Antibody Fv variants against a putative endoribonuclease L-PSP

A leucine carried on a loop near the C-terminus is the most distinctive residue of this site, a hydrophobic side chain flanked by a proline and an asparagine. It belongs to a putative endoribonuclease L-PSP from Bacillota, and the surface around it is made almost entirely of loops. The binder is an antibody Fv of 223 residues. All structures and binding effects here are computed rather than measured, and they could be mistaken.

Target sequence, possibly one domain of the protein: MSIQRIISDKLPKAVGPYSHASYVNGWLYASGQLPIDPVSGNMPATIGDQTHQVFANLKALLAEKGMTFDHVVKTTVFLNDISDFATVNGVYGQYFSQEHYPARSAFQVGKLPLNAGIEIELVAYKEEA

Starting design: VH: QVQLQESGPGLVKPSETLSLTCTVSGFSIKKYNVHWVRQAPGKGLEWLGVIYAEGDTFYNTPFTSRLTISVDTSKNQFSLKLSSVTAADTAVYYCARLSLFEDSHWGQGTLVTVSS VL: EIVLTQSPDFQSVTPKEKVTITCRASQSVMNYLHWYQQKPDQSPKLLIKHASELESGIPSRFSGSGSGTDFTLTINSLEAEDAATYYCQQIDSLPYTFGQGTKLEIK

Folding the sequences together gives this model.
């Protein structure tokens, strides 16, 4: 049993001492995703568009192990400003089915990298064949 | 290859509107943000603002009432308009594709002189 | 707005010397700090990104260090072509800001 470190060229380049995810025995532990477009390196202006970009990055990361959002066990939502929660929540709900909402923590932090409005990390599980 | 080139009148009268165009090639203007930066003669660099790929803008605080940055996707062009100019607005103006993680690309700059 | 203060404003240097330029931010920018070189009548040229990552094509005599509020650009063995003005820029938060510049001249 060994931990696989996942570094994906479909995600924004990791700047610092971390991998995009760790994978072991069907469990995927994702690094928090910032709302950065992996092609352009840009961040969208609005919190709604930032949230969509975070989910696009999480989708690409899950796909590295053949996972979808239905495999997500837990999300943690870091907000730059808690007053954005209603907007973020509206976008967030589009990516999960009601039957498979993961456990969630959501809260305001002191500051996010690049002064981003949002960062989301997740834990996902898919039974190995 | 990525290229940006500024163009516009080199001389503008006080109180009028400074208007510049940035023509780009080698990248999709629908996917990248473009920034405007200026430099008064013998002075440092001053960031003016950005237009996002989705069309939103953010202007540096001193310019919020006078600055308009826009895009014409059919022409691969960005525009800068600065109203009510004074001699203090005399500078070399740059457009640039700045990225958080990728290389930066700058135009050659164009000098605009504000003089009667 | 995040103010970046460079030191020194001007330095006259001899080829082959080690040159150190500092940049201090008024609040933490983590490692989101770039260094630019600008020669007369030219556009700024990116040297160092994210405080310490050498840009492709830049000579290895250039290096950057620091995080948070205190940053340093080092030129280990100055070449004559390095005579230029150097700027730090923070890209942590809008509005982006530049330091006031450090001019290096060759003695």
């Amino acid at each position: 049993m060994s931990i696989q470190r996942i570094i994906s060229d479909k995600l924004p380049k990791a700047v610092g001492p971390y991998s995009h995810a760790s994978y072991v025995n069907g469990w995927l532990y994702a690094s928090g995703q910032l709302p950065i477009d992996p092609v352009s390196g840009n961040m969208p202006a609005t919190i709604g568009d930032q949230t969509h970009q975070v989910f696009a990055n999480l989708k690409a990361l899950l796909a590295e192990k053949g996972m979808t959002f239905d495999h997500v066990v837990k999300t943690t939502v870091f907000l730059n400003d808690i007053s954005d929660f209603a907007t973020v929540n509206g976008v967030y709900g589009q990516y999960f089915s009601q039957e498979h909402y993961p456990a969630r923590s959501a809260f305001q932090v002191g500051k996010l990298p690049l002064n981003a409005g949002i960062e989301i990390e997740l834990v996902a599980y898919k039974e190995e064949a | 290859q990525v290229q940006l080139q500024e163009s516009g009148p080199g001389l503008v009268k006080p109180s009028e509107t400074l208007s510049l165009t940035c023509t780009v090639s080698g990248f999709s203007i629908k996917k990248y943000n473009v920034h405007w930066v200026r430099q008064a003669p013998g002075k440092g660099l001053e960031w003016l603002g950005v237009i996002y790929a989705e069309g939103d803008t953010f202007y540096n605080t001193p310019f919020t009432s006078r600055l308009t940055i826009s895009v014409d996707t059919s022409k691969n062009q960005f525009s800068l308009k600065l109203s009510s100019v004074t001699a203090a607005d005399t500078a070399v103006y740059y457009c640039a594709r700045l990225s958080l993680f990728e290389d930066s690309h700058w135009g050659q700059g164009t000098l605009v002189t504000v003089s009667s | 707005e995040i103010v970046l203060t460079q030191s020194p404003d001007f330095q006259s240097v001899t080829p082959k010397e080690k040159v150190t330029i500092t940049c201090r931010a008024s609040q933490s920018v983590m490692n989101y700090l770039h260094w630019y070189q600008q020669k007369p009548d030219q556009s700024p040229k990116l040297l160092i990104k994210h405080a310490s990552e050498l840009e492709s094509g830049i000579p290895s005599r250039f290096s950057g260090s620091g995080s948070g509020t205190d940053f340093t650009l080092t030129i280990n063995s100055l070449e004559a072509e390095d005579a230029a003005t150097y700027y730090c820029q923070q890209i942590d938060s809008l509005p982006y800001t530049f330091g006031q510049g450090t001019k290096l001249e060759i003695k």

Binder residues are marked HC for the heavy chain or LC for the light chain. Numbering runs sequentially along each chain shown and follows no antibody scheme.

In the starting model, the HC loops lie along target S40 to A45, while HC F101 reaches target V15, I36 and the leucine, L114. The LC covers the target loop from K111 to N115 and also meets target V15. Each step makes a mutation in the running best, which is at first the starting design.

Step 1. With LC V29P, the binder is predicted to bind far more weakly than the running best. The valine sits in CDR-L1 and only grazes target K111, yet the proline variant cannot be placed reliably on the target. So slight a contact does not explain the loss. Proline restricts the backbone and removes its amide hydrogen, so it may distort the loop that presents LC S28 to target K111 and LC M30 to target P113.

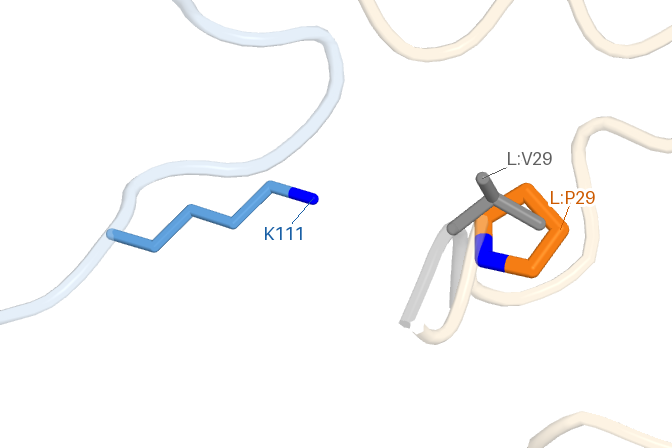
LC V29P beside target K111, with the old side chain in gray, the new one in orange and the target in blue. These views use one predicted model apiece and draw its polar contacts as dashes; the text follows the consensus of the predictions, so the two can differ.

Step 2. Against the running best, HC Y52L is expected to lose heavily on binding. The CDR-H2 tyrosine rests against target P44 and A45, and with leucine the model finds no dependable binding mode. Aromatic rings stack well on proline, and a shorter, branched side chain probably cannot supply the same flat surface.

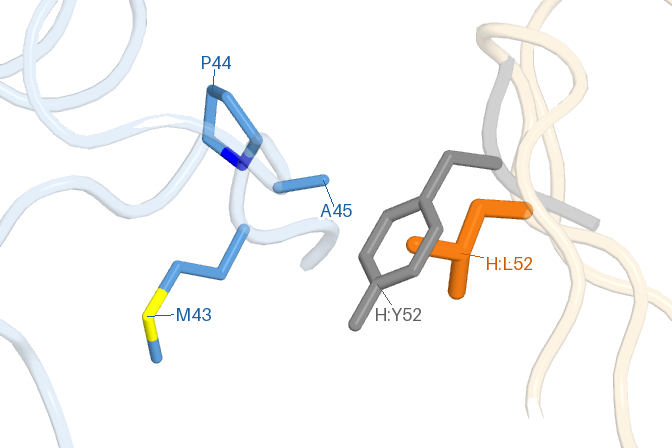
HC Y52L with target M43, P44 and A45.

Step 3. The computed effect of LC Y32F is favorable for binding, and this variant becomes the running best. Before and after, the ring at this CDR-L1 position lies against target P113 and L114, so the contacts alone do not account for the gain. One plausible reading is that this nonpolar patch suits the ring but offers the tyrosine hydroxyl little in return for the water it sheds.

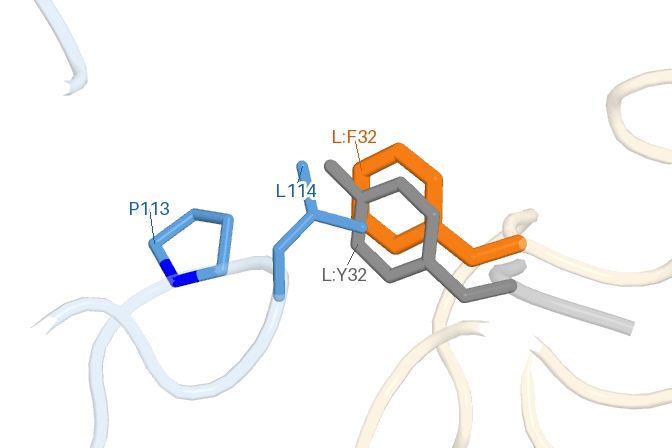
LC Y32F with target P113 and L114.

Step 4. Carrying HC N33S, the binder is modelled as binding much more weakly than the running best. The asparagine in CDR-H1 sits against target N42, whereas the serine variant has no trustworthy placement. Serine is also polar but is shorter, and it may fail to reach the target side chain.

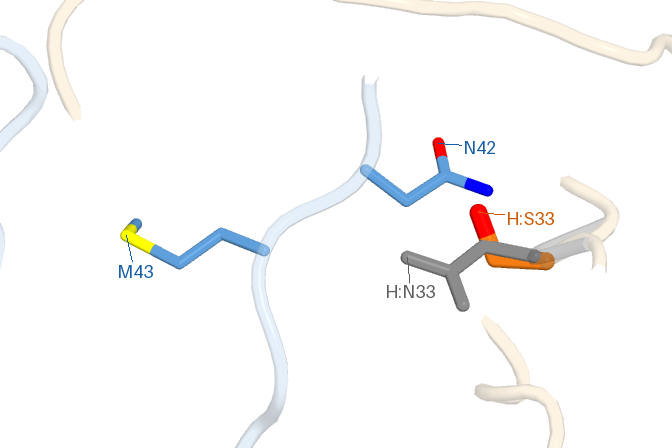
HC N33S laid onto the earlier design's pose, with target N42 and M43.

Step 5. Compared with the running best, HC Y32Q loses by a wide margin on predicted binding. This CDR-H1 tyrosine leans on target S40, and once it is replaced the geometry of the complex becomes uncertain. A flexible glutamine probably substitutes poorly for a broad, rigid ring, either in covering the target loop or in supporting the binder's own.

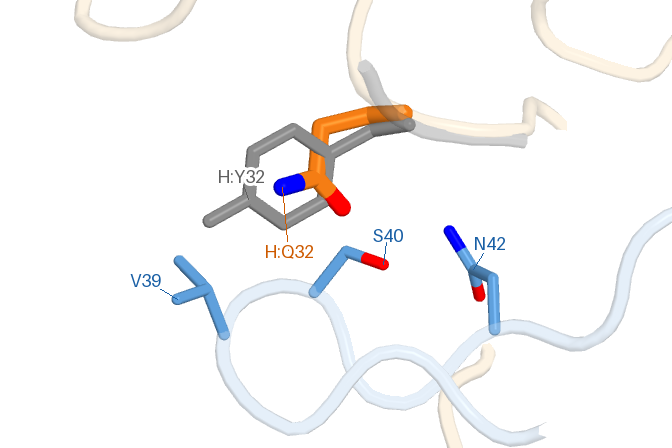
HC Y32Q superimposed on the earlier design's pose, with target V39, S40 and N42.

Step 6. For HC N33D, the predicted effect on binding is strongly unfavorable. Aspartate has nearly the shape of the asparagine that meets target N42, but no convincing complex forms in the model. Burying a charge or losing the amide's hydrogen bond donor could be responsible. Taken with the serine result, this suggests that the position needs both the length and the neutral amide of asparagine.

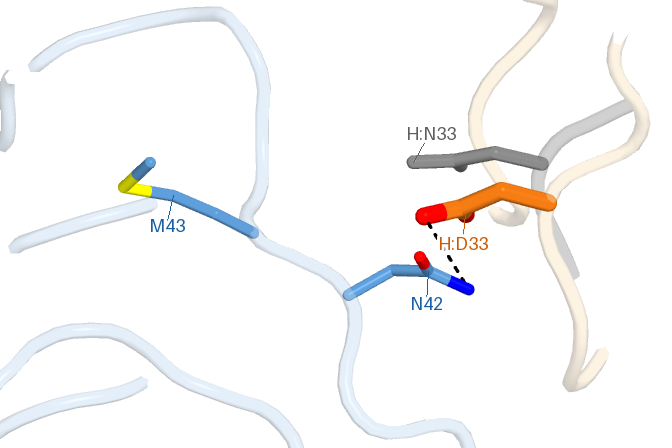
HC N33D with target N42 and M43.

Step 7. With HC S99R, the binder is expected to bind far more weakly than the running best. The serine in CDR-H3 forms a hydrogen bond to the backbone of target S40, and the arginine variant cannot be positioned with any certainty. A small hydroxyl reaches a backbone only at close range, so there is probably too little room here for a long, charged side chain.

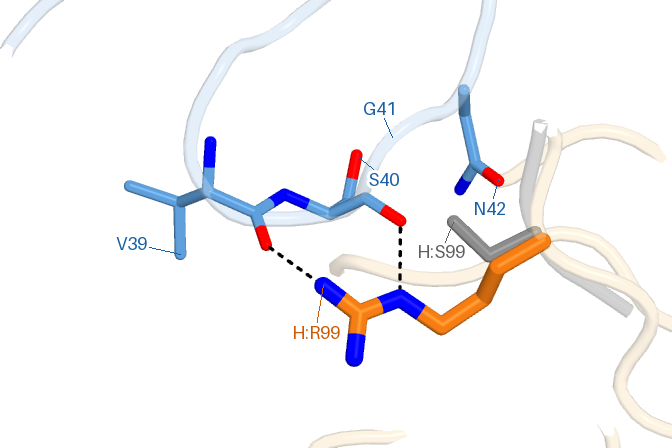
HC S99R with target V39, S40, G41 and N42.

Step 8. Against the running best, LC F32D is predicted to lose badly on binding. It removes the ring that covers target P113 and L114 and leaves no reliable arrangement of the two proteins. Of the residues tried here, phenylalanine ranks first, tyrosine next and aspartate last. That order fits a patch that prefers a large nonpolar partner and cannot compensate a buried carboxylate.

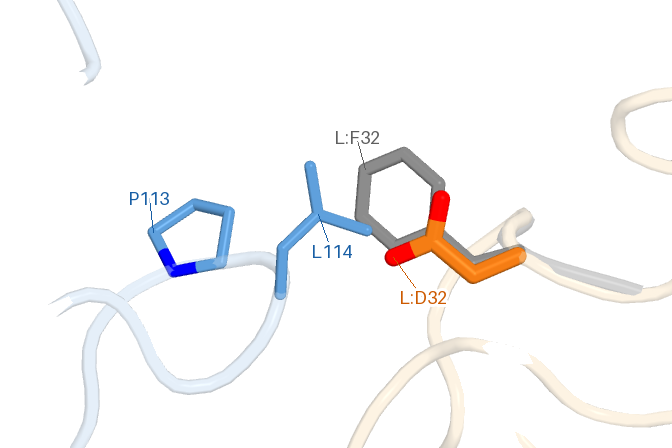
LC F32D laid onto the earlier design's pose, with target P113 and L114.

Step 9. The modelled effect of HC D56L is unfavorable for binding. The CDR-H2 aspartate touches target A45 and lies near the like charge of target D49, so a neutral replacement might seem helpful. The leucine variant, however, has no well-defined placement, and the contacts do not explain why. The aspartate may help shape its own turn, or the position may be too exposed for a hydrophobic residue.

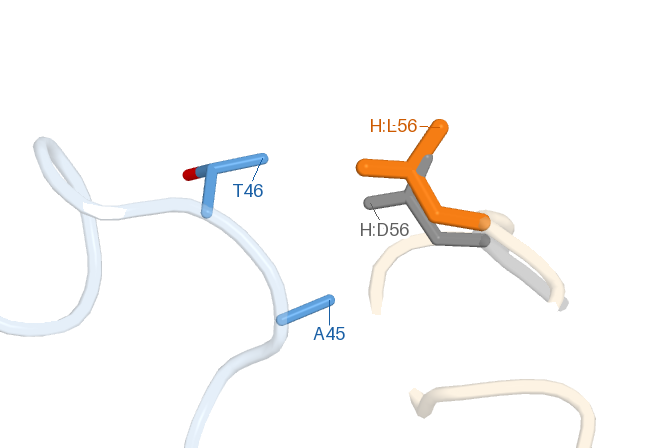
HC D56L with target A45 and T46.

Step 10. With HC E102Y, the binder is predicted to bind more strongly than the running best, and the mutation is carried forward alongside LC Y32F. The glutamate in CDR-H3 only brushes target P38, V39, S40 and G41. Tyrosine settles against that whole stretch and forms a hydrogen bond to the backbone of target P38. These target residues offer no positive charge to a carboxylate, so a neutral side chain able to donate a hydrogen bond is plausibly the better match.

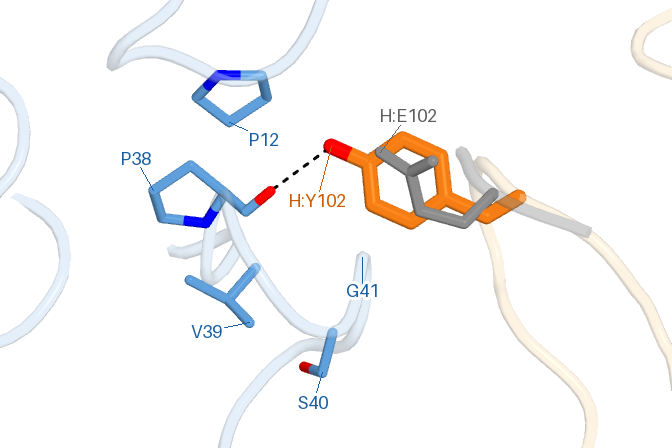
HC E102Y with target P12, P38, V39, S40 and G41.

Step 11. Set against the running best, HC L98S falls far behind on computed binding. Leucine and serine alike make only marginal contact with target N42 from this CDR-H3 position, and the changes appear elsewhere. HC S99 loses its hydrogen bonds to the backbone of target S40 and G41, and LC H50 comes away from target V15. The leucine probably acts as an internal support that holds neighboring residues in position.

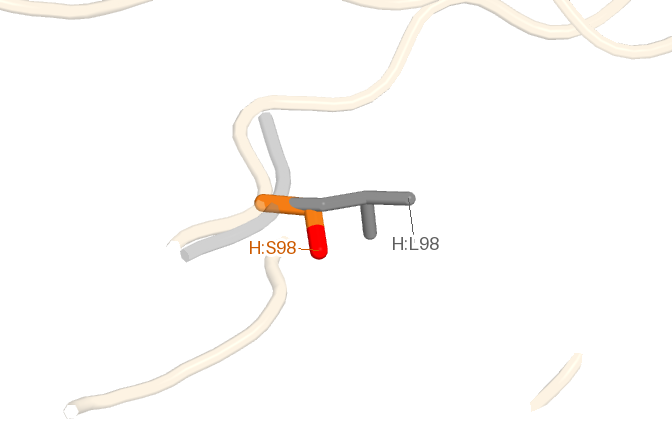
HC L98S, with no target residue near enough to be drawn.

Step 12. The predicted effect of LC S93Y is roughly neutral for binding, and the running best keeps its serine. That CDR-L3 residue contacts target N115, whereas tyrosine lies against target K111. LC I91 gains packing with target L114 and LC L94 with target N115, but the hydrogen bond from the LC S28 backbone to target K111 disappears. The gains and losses appear to cancel.

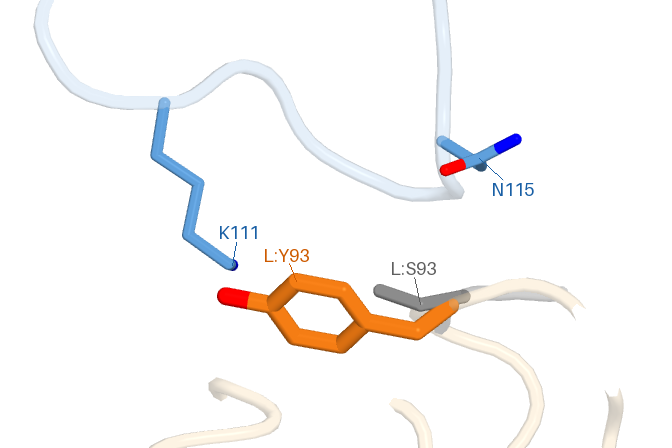
LC S93Y with target K111 and N115.

Step 13. Carrying LC N31I, the binder is computed to bind more strongly than the running best and takes its place. The CDR-L1 asparagine forms a hydrogen bond to the backbone of target V15, and isoleucine trades this for nonpolar contact with the same valine. LC H50 loses its contact with target V15, while HC F101 gains a backbone-to-backbone hydrogen bond with target G41. Covering the valine may be worth more than a polar bond that competes with water, although the adjustment in CDR-H3 could also contribute.

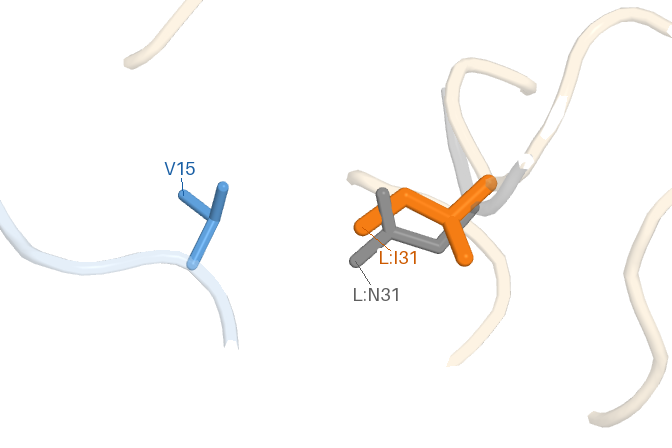
LC N31I with target V15.

Step 14. Against the running best, HC Y102Q is expected to roughly tie on binding, so the tyrosine stays. Glutamine keeps the hydrogen bond to the backbone of target P38 but gives up the ring's packing along target P38 to G41, and HC L100 no longer rests on target N42. This refines the reading of step 10. What tyrosine and glutamine share, a neutral side chain that bonds to the target backbone, seems to matter more than aromatic bulk.

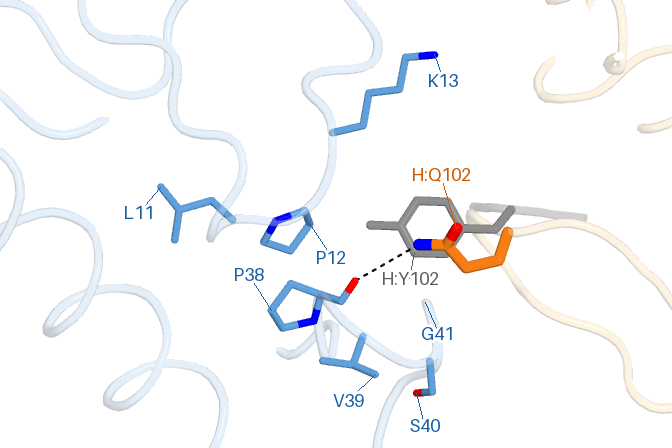
HC Y102Q with target L11 to K13 and P38 to G41.

Step 15. For LC I91T, the computed effect on binding is unfavorable. Either side chain at this CDR-L3 position scarcely reaches target L114, and the losses fall on the other chain. HC S99 gives up its hydrogen bond to the backbone of target G41, and HC L100 loses both its backbone hydrogen bond and its packing with target N42. The isoleucine may brace CDR-H3 in a way that the smaller, more polar threonine cannot.

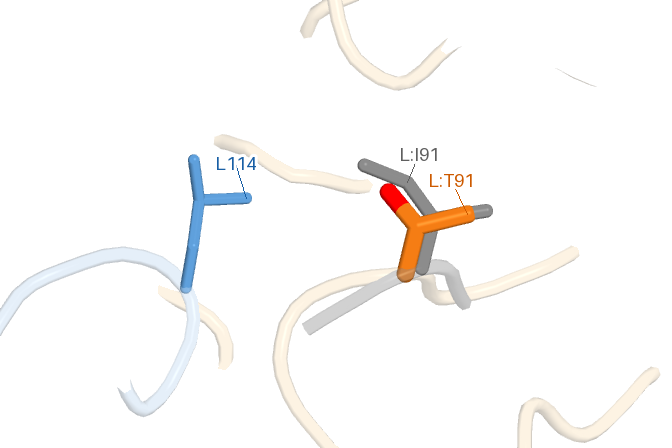
LC I91T with target L114.

Step 16. With LC D92P, the binder is predicted to bind much more weakly than the running best. The CDR-L3 aspartate forms a salt bridge with target K111 and a hydrogen bond to the backbone of target L114, and the proline variant yields no credible docked structure. Proline's side chain can make neither interaction and may also bend the loop. This mutation does not separate those effects.

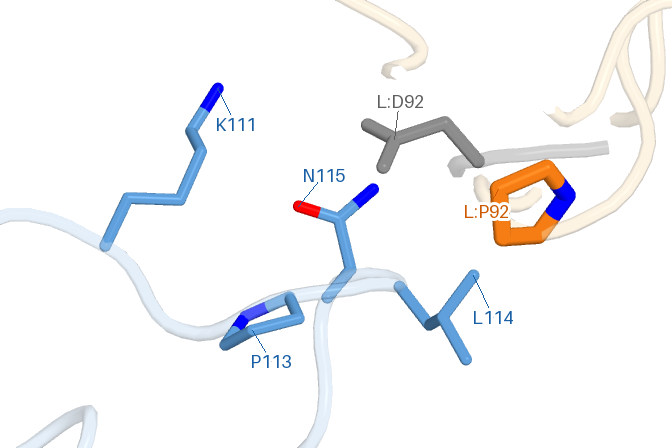
LC D92P with target K111, P113, L114 and N115.

The best design overall is the one from step 13, which combines HC E102Y with LC N31I/Y32F. Its predicted binding is far better than that of the start, and its interface is modelled with confidence.

Final design: VH: QVQLQESGPGLVKPSETLSLTCTVSGFSIKKYNVHWVRQAPGKGLEWLGVIYAEGDTFYNTPFTSRLTISVDTSKNQFSLKLSSVTAADTAVYYCARLSLFYDSHWGQGTLVTVSS VL: EIVLTQSPDFQSVTPKEKVTITCRASQSVMIFLHWYQQKPDQSPKLLIKHASELESGIPSRFSGSGSGTDFTLTINSLEAEDAATYYCQQIDSLPYTFGQGTKLEIK

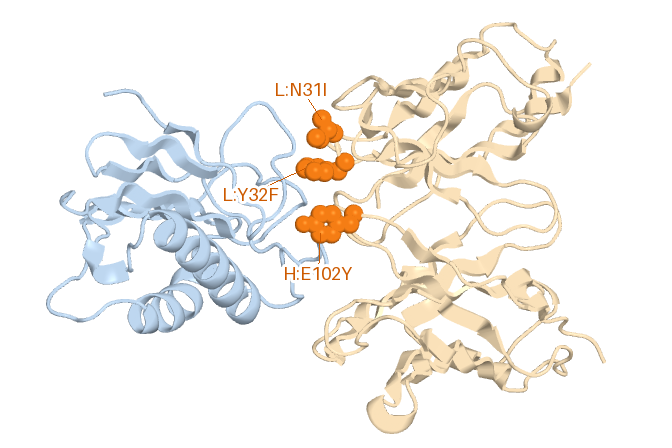
The whole final complex, with the target in pale blue, the binder in pale orange and the side chains from HC E102Y and LC N31I/Y32F as orange spheres.

The predictions favor nonpolar side chains opposite the target's hydrophobic loop residues: phenylalanine at LC 32 against target P113 and L114, and isoleucine at LC 31 against target V15. In the final model HC F101 spans target K13, V15, I36 and L114, though no mutation tests it. Acidic residues meet the nearby lysines, with LC D92 pairing with target K111 and the untested LC E53 with target K13.

Along target P38 to A45, the predictions favor neutral side chains that bond to the backbone, together with well-placed rings. That means a small serine at HC 99, tyrosine or glutamine at HC 102, asparagine at HC 33, and tyrosines at HC 32 and HC 52. They also favor keeping HC L98, LC V29 and LC I91, which hardly touch the target but probably support the binding loops.

The changes predicted to weaken binding are proline at LC 29 or LC 92, a charged residue at LC 32, HC 33 or HC 99, a shorter side chain at HC 33, loss of the contacting rings, and smaller polar residues at the supporting positions. The like charges of HC E54 and HC D56 near target D49, and of LC K49 near target K13, remain unresolved. Only HC 56 is probed, and there the predictions favor keeping aspartate over leucine.